Substitutions in a nanobody modelled against an HPF/RaiA family protein

The starting design was a nanobody that lay against a helical surface of its target, an HPF/RaiA family ribosome-associated protein from Alphaproteobacteria. Nothing here rests on a binding measurement, as every structure and outcome was computed.

Target sequence: MDVQINSDNVTDFRSDNVQTAEDQIRSRLDRFSRRLTRVELHLRDHDGPQTRTADGLEAMLEARPAGGQPLAVSHKAREPLEALGGALAKLVARLDSAFGKADRVRVAN

Starting nanobody: DVQLQASGGGSVQAGGSLRLSCVASQNLETINMMGWYRQVPGSQRERVALIGRYSTEYAGSVEGRFTISRDNAKNSIYLQMNNLKPEDSAVYYCRALQFTPYWGQGTQVTVSS

Folding the sequences together gives this model.
């Protein structure tokens, strides 16, 4: 599973934050890792670097299944990693719905 | 909070091997992913290897030489380091990747040419 992070317009999101975000994505999506080829994170700061409102940071996640159409979710929060956490929860729910039927059908080996 | 203790570091000559161990204070089955990181003084910590229930990931610089493994019965992860190079010299840390990351104490690896 390839993970890509775009944080161009979040001025205080440096390389150690990028590594932390990637690690969270890989940790949270581990059980889907054999079914996804790529996950992209796009962070946006709607407030600017000197202002923090409750939904000023937006995380958008796009997941690319090996054999299906991409799925995208987004979540806004006060902080970048909080926004990522909310987006990951939404993505997990979408992936569970999309893949859950396939897993139940494949119980018999 | 998870308490982590890394051990198994030491000094070896280039081409040598070491096996690092990391013991967790709580059941690893509740932890989604764990990993090894390393730091050379003056640099940020870099990811070396990750292990989850379903996946492993390696830094390109160690792929094929290092192997991460997990033993849930012993609450431990390991890093088998083969064909060590001087550039592998660093303090090695283990980490539990949850909402709030937890770091263990580091263990020094020194590889002399």
């Amino acid at each position: 599973m390839d993970v890509q992070i775009n944080s161009d317009n979040v001025t205080d999101f440096r390389s150690d934050n990028v590594q932390t975000a990637e690690d969270q994505i890989r940790s949270r999506l581990d059980r889907f890792s054999r079914r996804l080829t790529r996950v992209e994170l796009h962070l946006r700061d709607h407030d600017g670097p000197q202002t923090r409102t409750a939904d000023g940071l937006e995380a958008m996640l796009e997941a690319r299944p090996a054999g299906g159409q991409p799925l995208a979710v987004s979540h806004k929060a006060r902080e970048p990693l909080e926004a990522l956490g909310g987006a990951l929860a939404k993505l997990v729910a979408r992936l569970d719905s999309a893949f859950g039927k396939a897993d139940r059908v494949r119980v018999a080996n | 909070d998870v308490q982590l203790q890394a051990s198994g570091g030491g000094s070896v000559q280039a081409g040598g091997s070491l096996r690092l161990s990391c013991v967790a204070s709580q059941n690893l089955e509740t932890i989604n992913m764990m990993g090894w990181y390393r730091q050379v003084p003056g640099s940020q910590r870099e990811r070396v290897a990750l292990i989850g229930r379903y996946s492993t990931e390696y830094a390109g610089s160690v792929e094929g030489r290092f192997t991460i493994s997990r033993d849930n019965a012993k609450n431990s992860i390991y890093l088998q380091m083969n064909n060590l190079k001087p550039e592998d010299s660093a303090v090695y840390y283990c980490r539990a990747l949850q909402f709030t990351p937890y770091w263990g104490q580091g263990t020094q690896v020194t590889v002399s040419s």

Residues are numbered sequentially along each chain, without an antibody numbering scheme. The nanobody's framework residues Y37, Q44 and R47 made polar contacts with target S15, Q19, E22 and D23. Its CDR1 lay over target R26, S27 and D30, CDR2 met R26, D30 and R31, and CDR3 reached D23. Every substitution was made in the nanobody's parent sequence, meaning the best design up to that point.

The first design combined M33A in CDR1 with G52L in CDR2. The methionine had rested on target R26, S27 and D30, while the glycine grazed D30. The design ranked lower and could not be placed reliably on the target. Either lost packing or crowding by leucine might have been responsible.

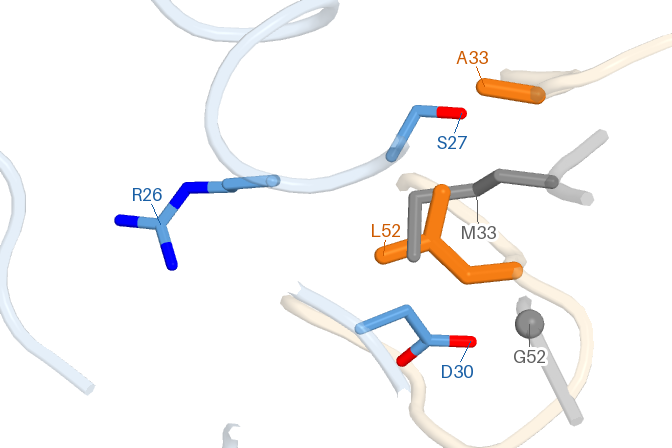
M33A and G52L near target R26, S27 and D30, with old side chains gray, new ones orange and target residues blue. In every panel, a dashed line is a polar contact in that particular model; the text goes by what most predictions agree on, which may be fewer bonds.

M33A was then made alone, shortening the side chain that spanned those three target residues. It too was inferior by the score, with no dependable binding mode. Alanine was probably too short to cover this stretch of helix.

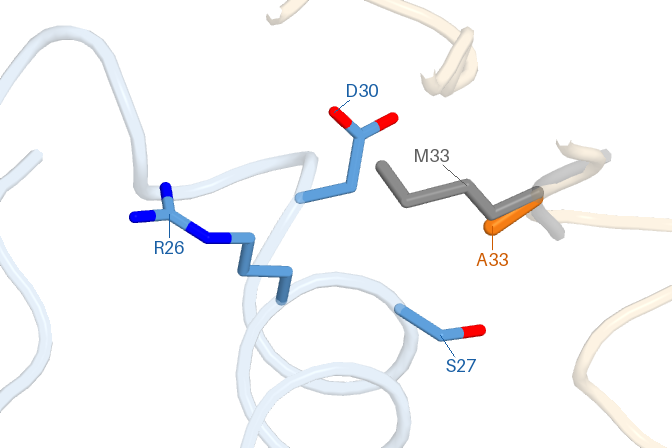
M33A laid onto the parent's pose, with target R26, S27 and D30.

E57Y replaced a CDR2 glutamate that lay against target R26 and formed a salt bridge with it. This design ranked far higher and became the parent sequence. Tyrosine kept the packing without the salt bridge, and nanobody R47 no longer sat close to the like charge of R26. An aromatic face may suit this arginine better than an exposed ion pair, which must compete with water.

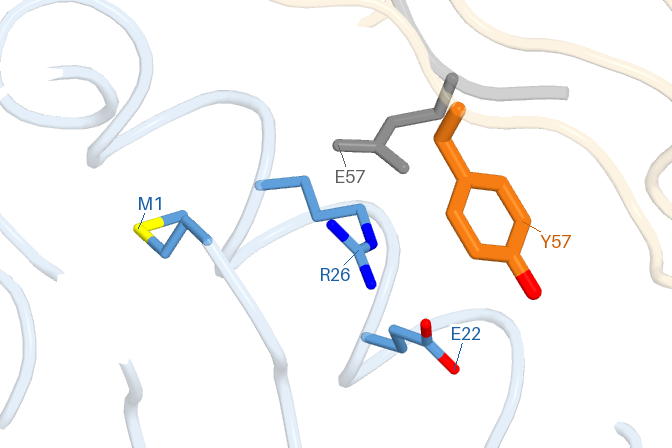
E57Y with target M1, E22 and R26.

Next came Y54F in CDR2 and L97P in CDR3. Y54 had contacted target D30 and R31, and L97 had packed against D23 and S27, with a backbone hydrogen bond to S27. The pair ranked lower. Phenylalanine preserved the tyrosine's contacts, but proline, which lacks an amide hydrogen, kept only D23. Nanobody Q98 gained a bond to target S27 while several framework contacts disappeared. Proline was the likelier cause, though it was not tested alone.

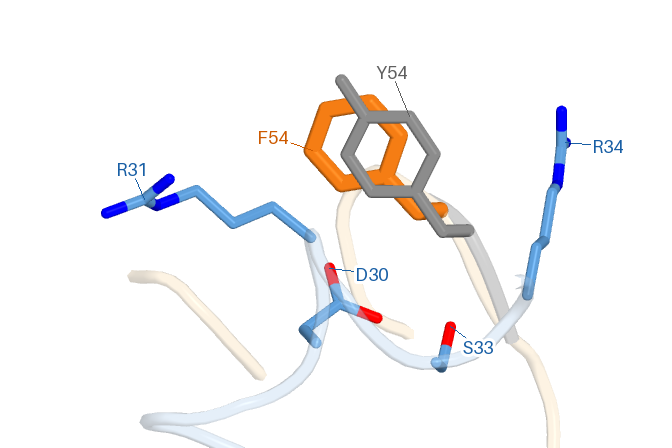
Y54F with target D30, R31, S33 and R34.

R53N and F99P altered a CDR2 residue whose backbone bonded to target D30 and a CDR3 residue that brushed R28. The result was superior by the score, and both were carried forward. N53 retained the backbone bond, and P99 made no lasting contact. Removing a positive charge near an arginine-rich surface may have helped, but the contacts offered no clear explanation.

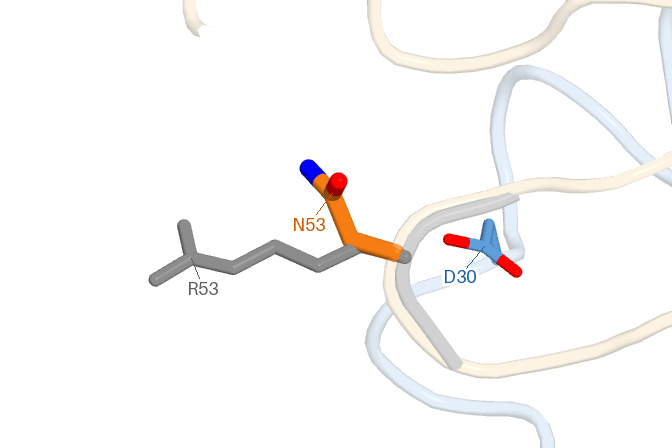
R53N with target D30.

M33N was paired with Y54R, changing the methionine over target R26, S27 and D30 and the tyrosine against D30 and R31. The design ranked far lower, and its placement was uncertain. Both substitutions exchanged a broad packing surface for a more polar group, so either could have done the damage.

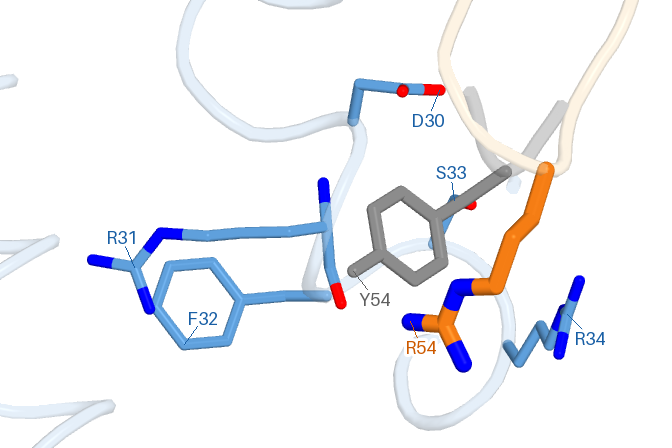
Y54R laid onto the parent's pose, with target D30, R31, F32, S33 and R34.

In CDR2, L50W enlarged a leucine that leaned on target R26. It proved far inferior by the score and yielded no trustworthy pose. The indole ring may have been too bulky for this space.

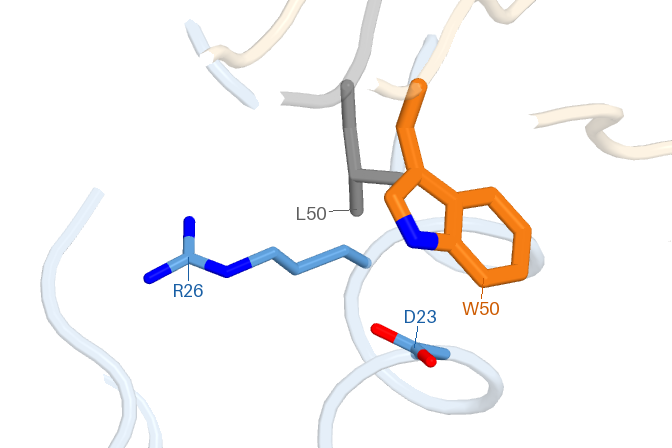
L50W with target D23 and R26.

Another design joined Y54W, at the contact with target D30 and R31, to L97Q, where leucine now only skimmed D23 and S27. It ranked far lower. The nanobody shifted on the target, although tryptophan kept the tyrosine's contacts and glutamine lightly touched target Q24 and S27. Neither substitution could be singled out.

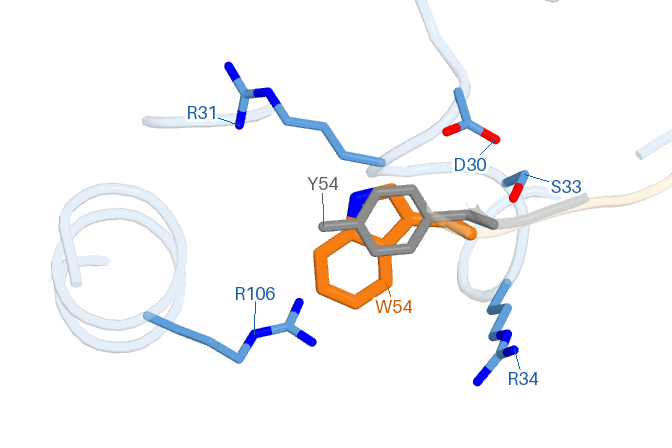
Y54W with target D30, R31, S33, R34 and R106.

Y54R by itself replaced the ring lying against target D30 and R31. This design was far inferior by the score. Arginine held the same contacts, while nanobody L50 lost its packing on target R26. A positive charge beside target R31 and R34 was plausibly unfavorable, even with D30 nearby.

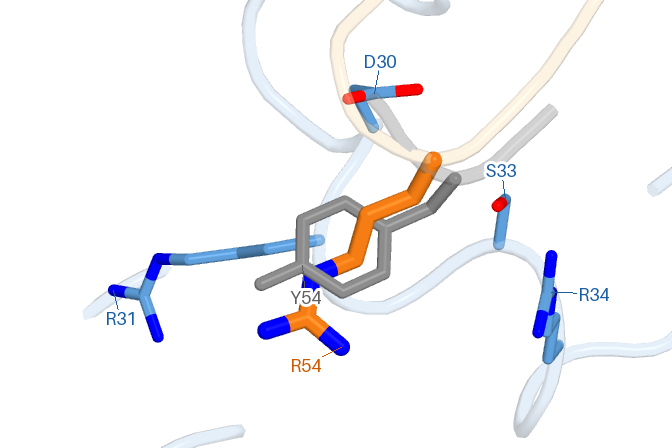
Y54R with target D30, R31, S33 and R34.

T30S in CDR1 and P101S in CDR3 changed two residues with no persistent target contact. Together they ranked higher and entered the parent sequence. Neither serine engaged the target steadily, so the contacts did not explain the gain.

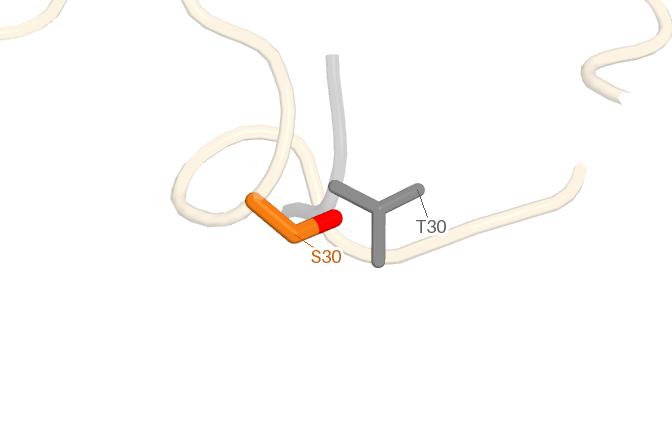
T30S, with no target residue close enough to be drawn.

M33Y and Y57H followed, at the position covering target R26, S27 and D30 and the one resting on R26. The combination was superior by the score and became the new parent. Both rings kept their predecessors' contacts. Nanobody Q98 gained packing and a hydrogen bond with target S27, and R47 moved its packing from target E22 to D23. Meanwhile, L50 loosened from target R26, and R95 lost its salt bridge to target D23. Tyrosine may have covered the helix more broadly, although the credit could not be divided.

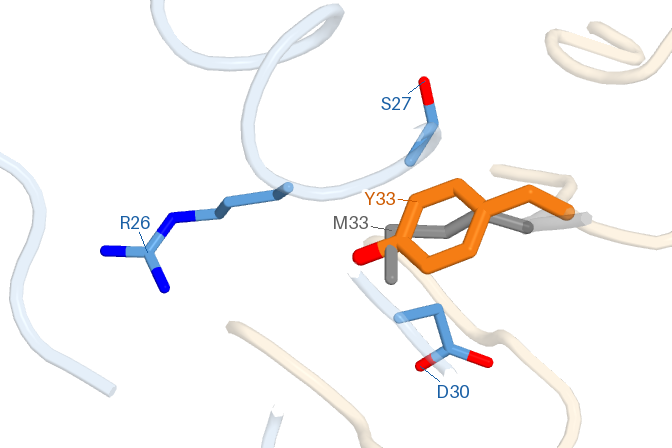
M33Y with target R26, S27 and D30.

Y54R was tried in this new background, where tyrosine still contacted target D30 and R31. It ranked far lower, this time without a credible pose, which was again consistent with repulsion by the target's arginines.

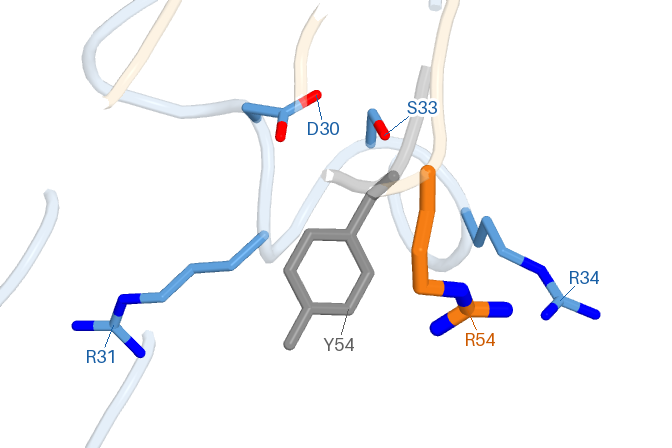
Y54R laid onto the parent's pose, with target D30, R31, S33 and R34.

N32S in CDR1 was combined with S55G in CDR2. The asparagine had only grazed target D30, whereas the serine bonded to it through both backbone and side chain. The design was far inferior by the score and had no reliable placement. Loss of the S55 hydroxyl was a plausible cause, but was not isolated.

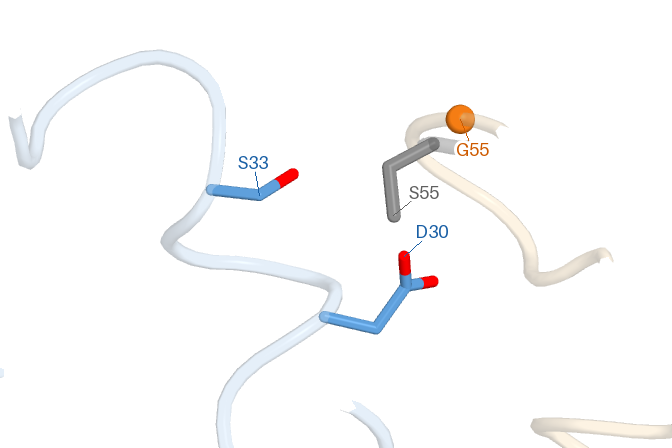
S55G laid onto the parent's pose, with target D30 and S33.

Y33S and L97V reduced the ring over target R26, S27 and D30 and the leucine against D23 and S27. The pair ranked far lower. Both new residues touched only target S27, the serine adding a hydrogen bond. Nanobody L50 and R95 regained contacts, but Q98 lost its hold on target S27 and R28. The smaller side chains probably left too much of the helix uncovered.

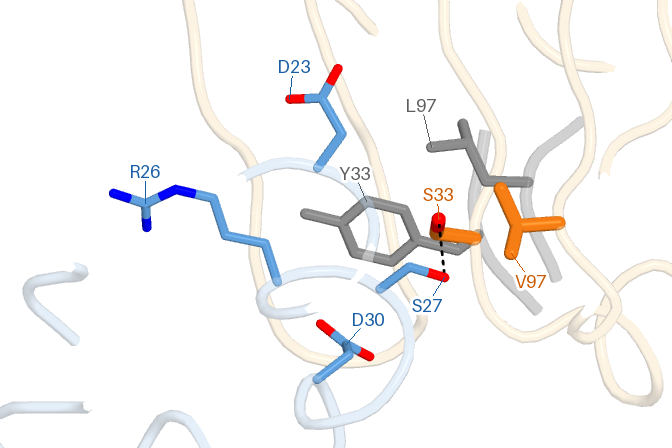
Y33S and L97V with target D23, R26, S27 and D30.

Y33S was also coupled with H57E, altering both rings that lay on target R26. This design ranked far below the parent. Glutamate restored the salt bridge to R26, but the new serine reached only target S27 and nanobody Q98 again disengaged. The ion pair apparently could not make up for the lost aromatic packing.

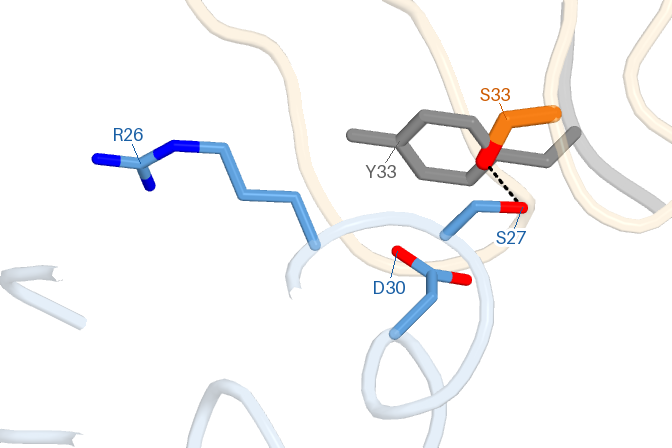
Y33S with target R26, S27 and D30.

N32M and S55R placed longer side chains at the light contact and the hydrogen-bonding position beside target D30. The outcome was far inferior by the score, and the pose was unresolved. Although arginine can pair with aspartate, it may have been too long to replace the close serine bond, and methionine may also have contributed.

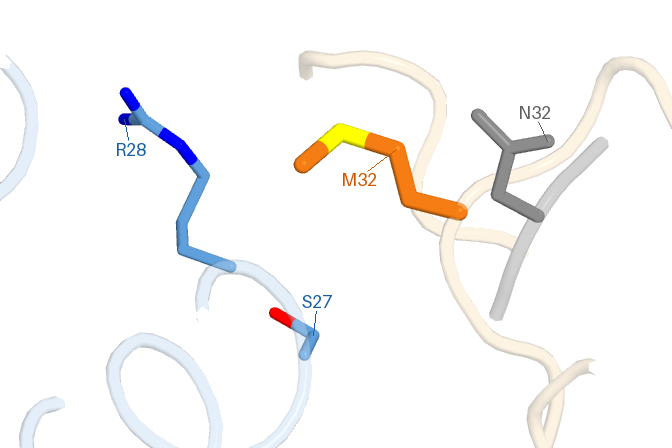
N32M laid onto the parent's pose, with target S27 and R28.

Y33W and G52Q enlarged the ring across target R26, S27 and D30 and the glycine at the edge of D30. The design ranked far lower, with no convincing arrangement on the target. Crowding at either position could have accounted for this.

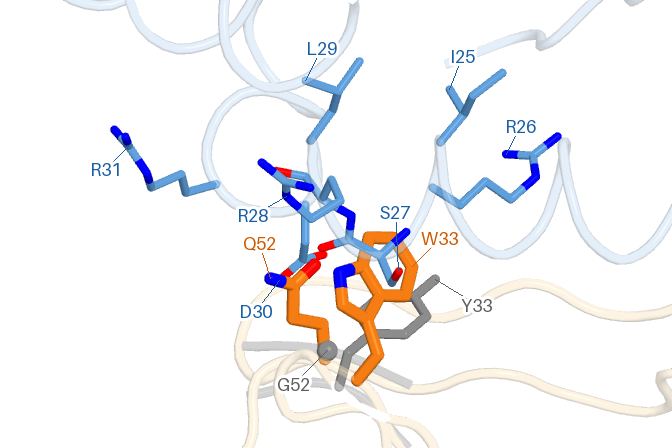
Y33W and G52Q laid onto the parent's pose, with target residues I25 through R31.

Y33G removed that ring altogether, while L50F enlarged a leucine then only lightly touching target D23 and R26. This pair was far inferior by the score. Glycine made just a backbone bond to target S27, and phenylalanine packed on R26 and S27. Nanobody H57 gained a hydrogen bond to target R26, but R47 again approached that like charge and Q98 lost target S27. A ring at position 50 seemingly could not stand in for one at 33.

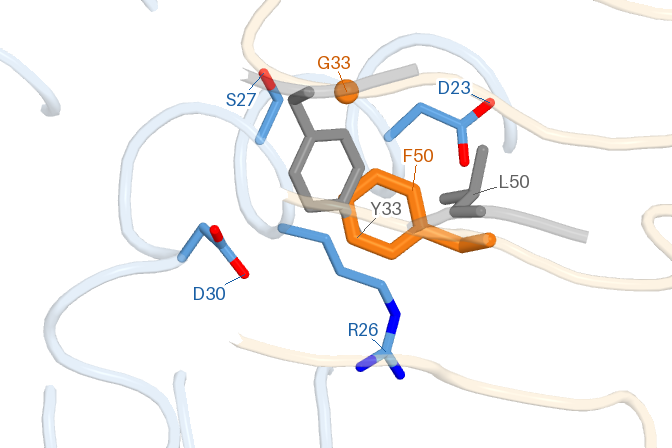
Y33G and L50F with target D23, R26, S27 and D30.

The best design overall carried T30S, M33Y, R53N, E57H, F99P and P101S. It ranked far higher than the start, and its interface was predicted with confidence.

Final nanobody: DVQLQASGGGSVQAGGSLRLSCVASQNLESINYMGWYRQVPGSQRERVALIGNYSTHYAGSVEGRFTISRDNAKNSIYLQMNNLKPEDSAVYYCRALQPTSYWGQGTQVTVSS

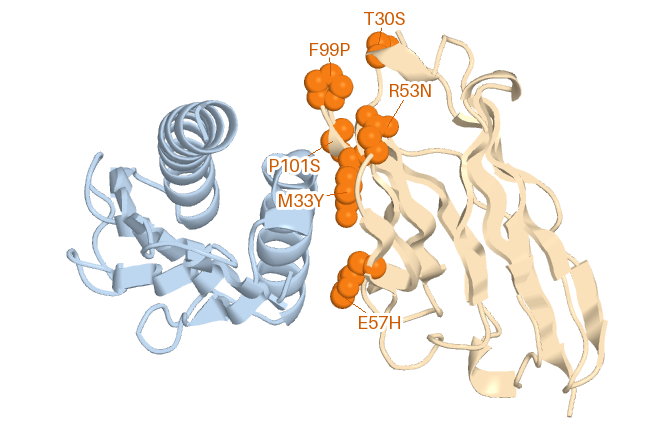
The final complex, with the target pale blue, the nanobody pale orange and side chains that differ from the start as orange spheres.

The predictions favored a binder that covered target R26, S27 and D30 with tyrosine or methionine at position 33 and set a ring, tyrosine or histidine, against R26 from position 57. Around target D30, they favored backbone bonds from nanobody residues 53 to 55, with tyrosine at 54 and serine at 55. Nanobody L97 and Q98 supplied packing and a hydrogen bond around target S27. The framework residues Y37, Q44, R45 and R47, which were never varied, provided polar partners for target D16, Q19, E22 and D23.

The clearest changes to avoid, according to the predictions, were alanine at nanobody position 33, tryptophan at 50 and arginine at 54. Other small residues at 33, larger ones at 52 and replacements at 32, 55 or 97 also ranked lower, though only in combinations. On this highly charged surface, well-fitted packing and short hydrogen bonds appeared to serve predicted binding better than an additional salt bridge.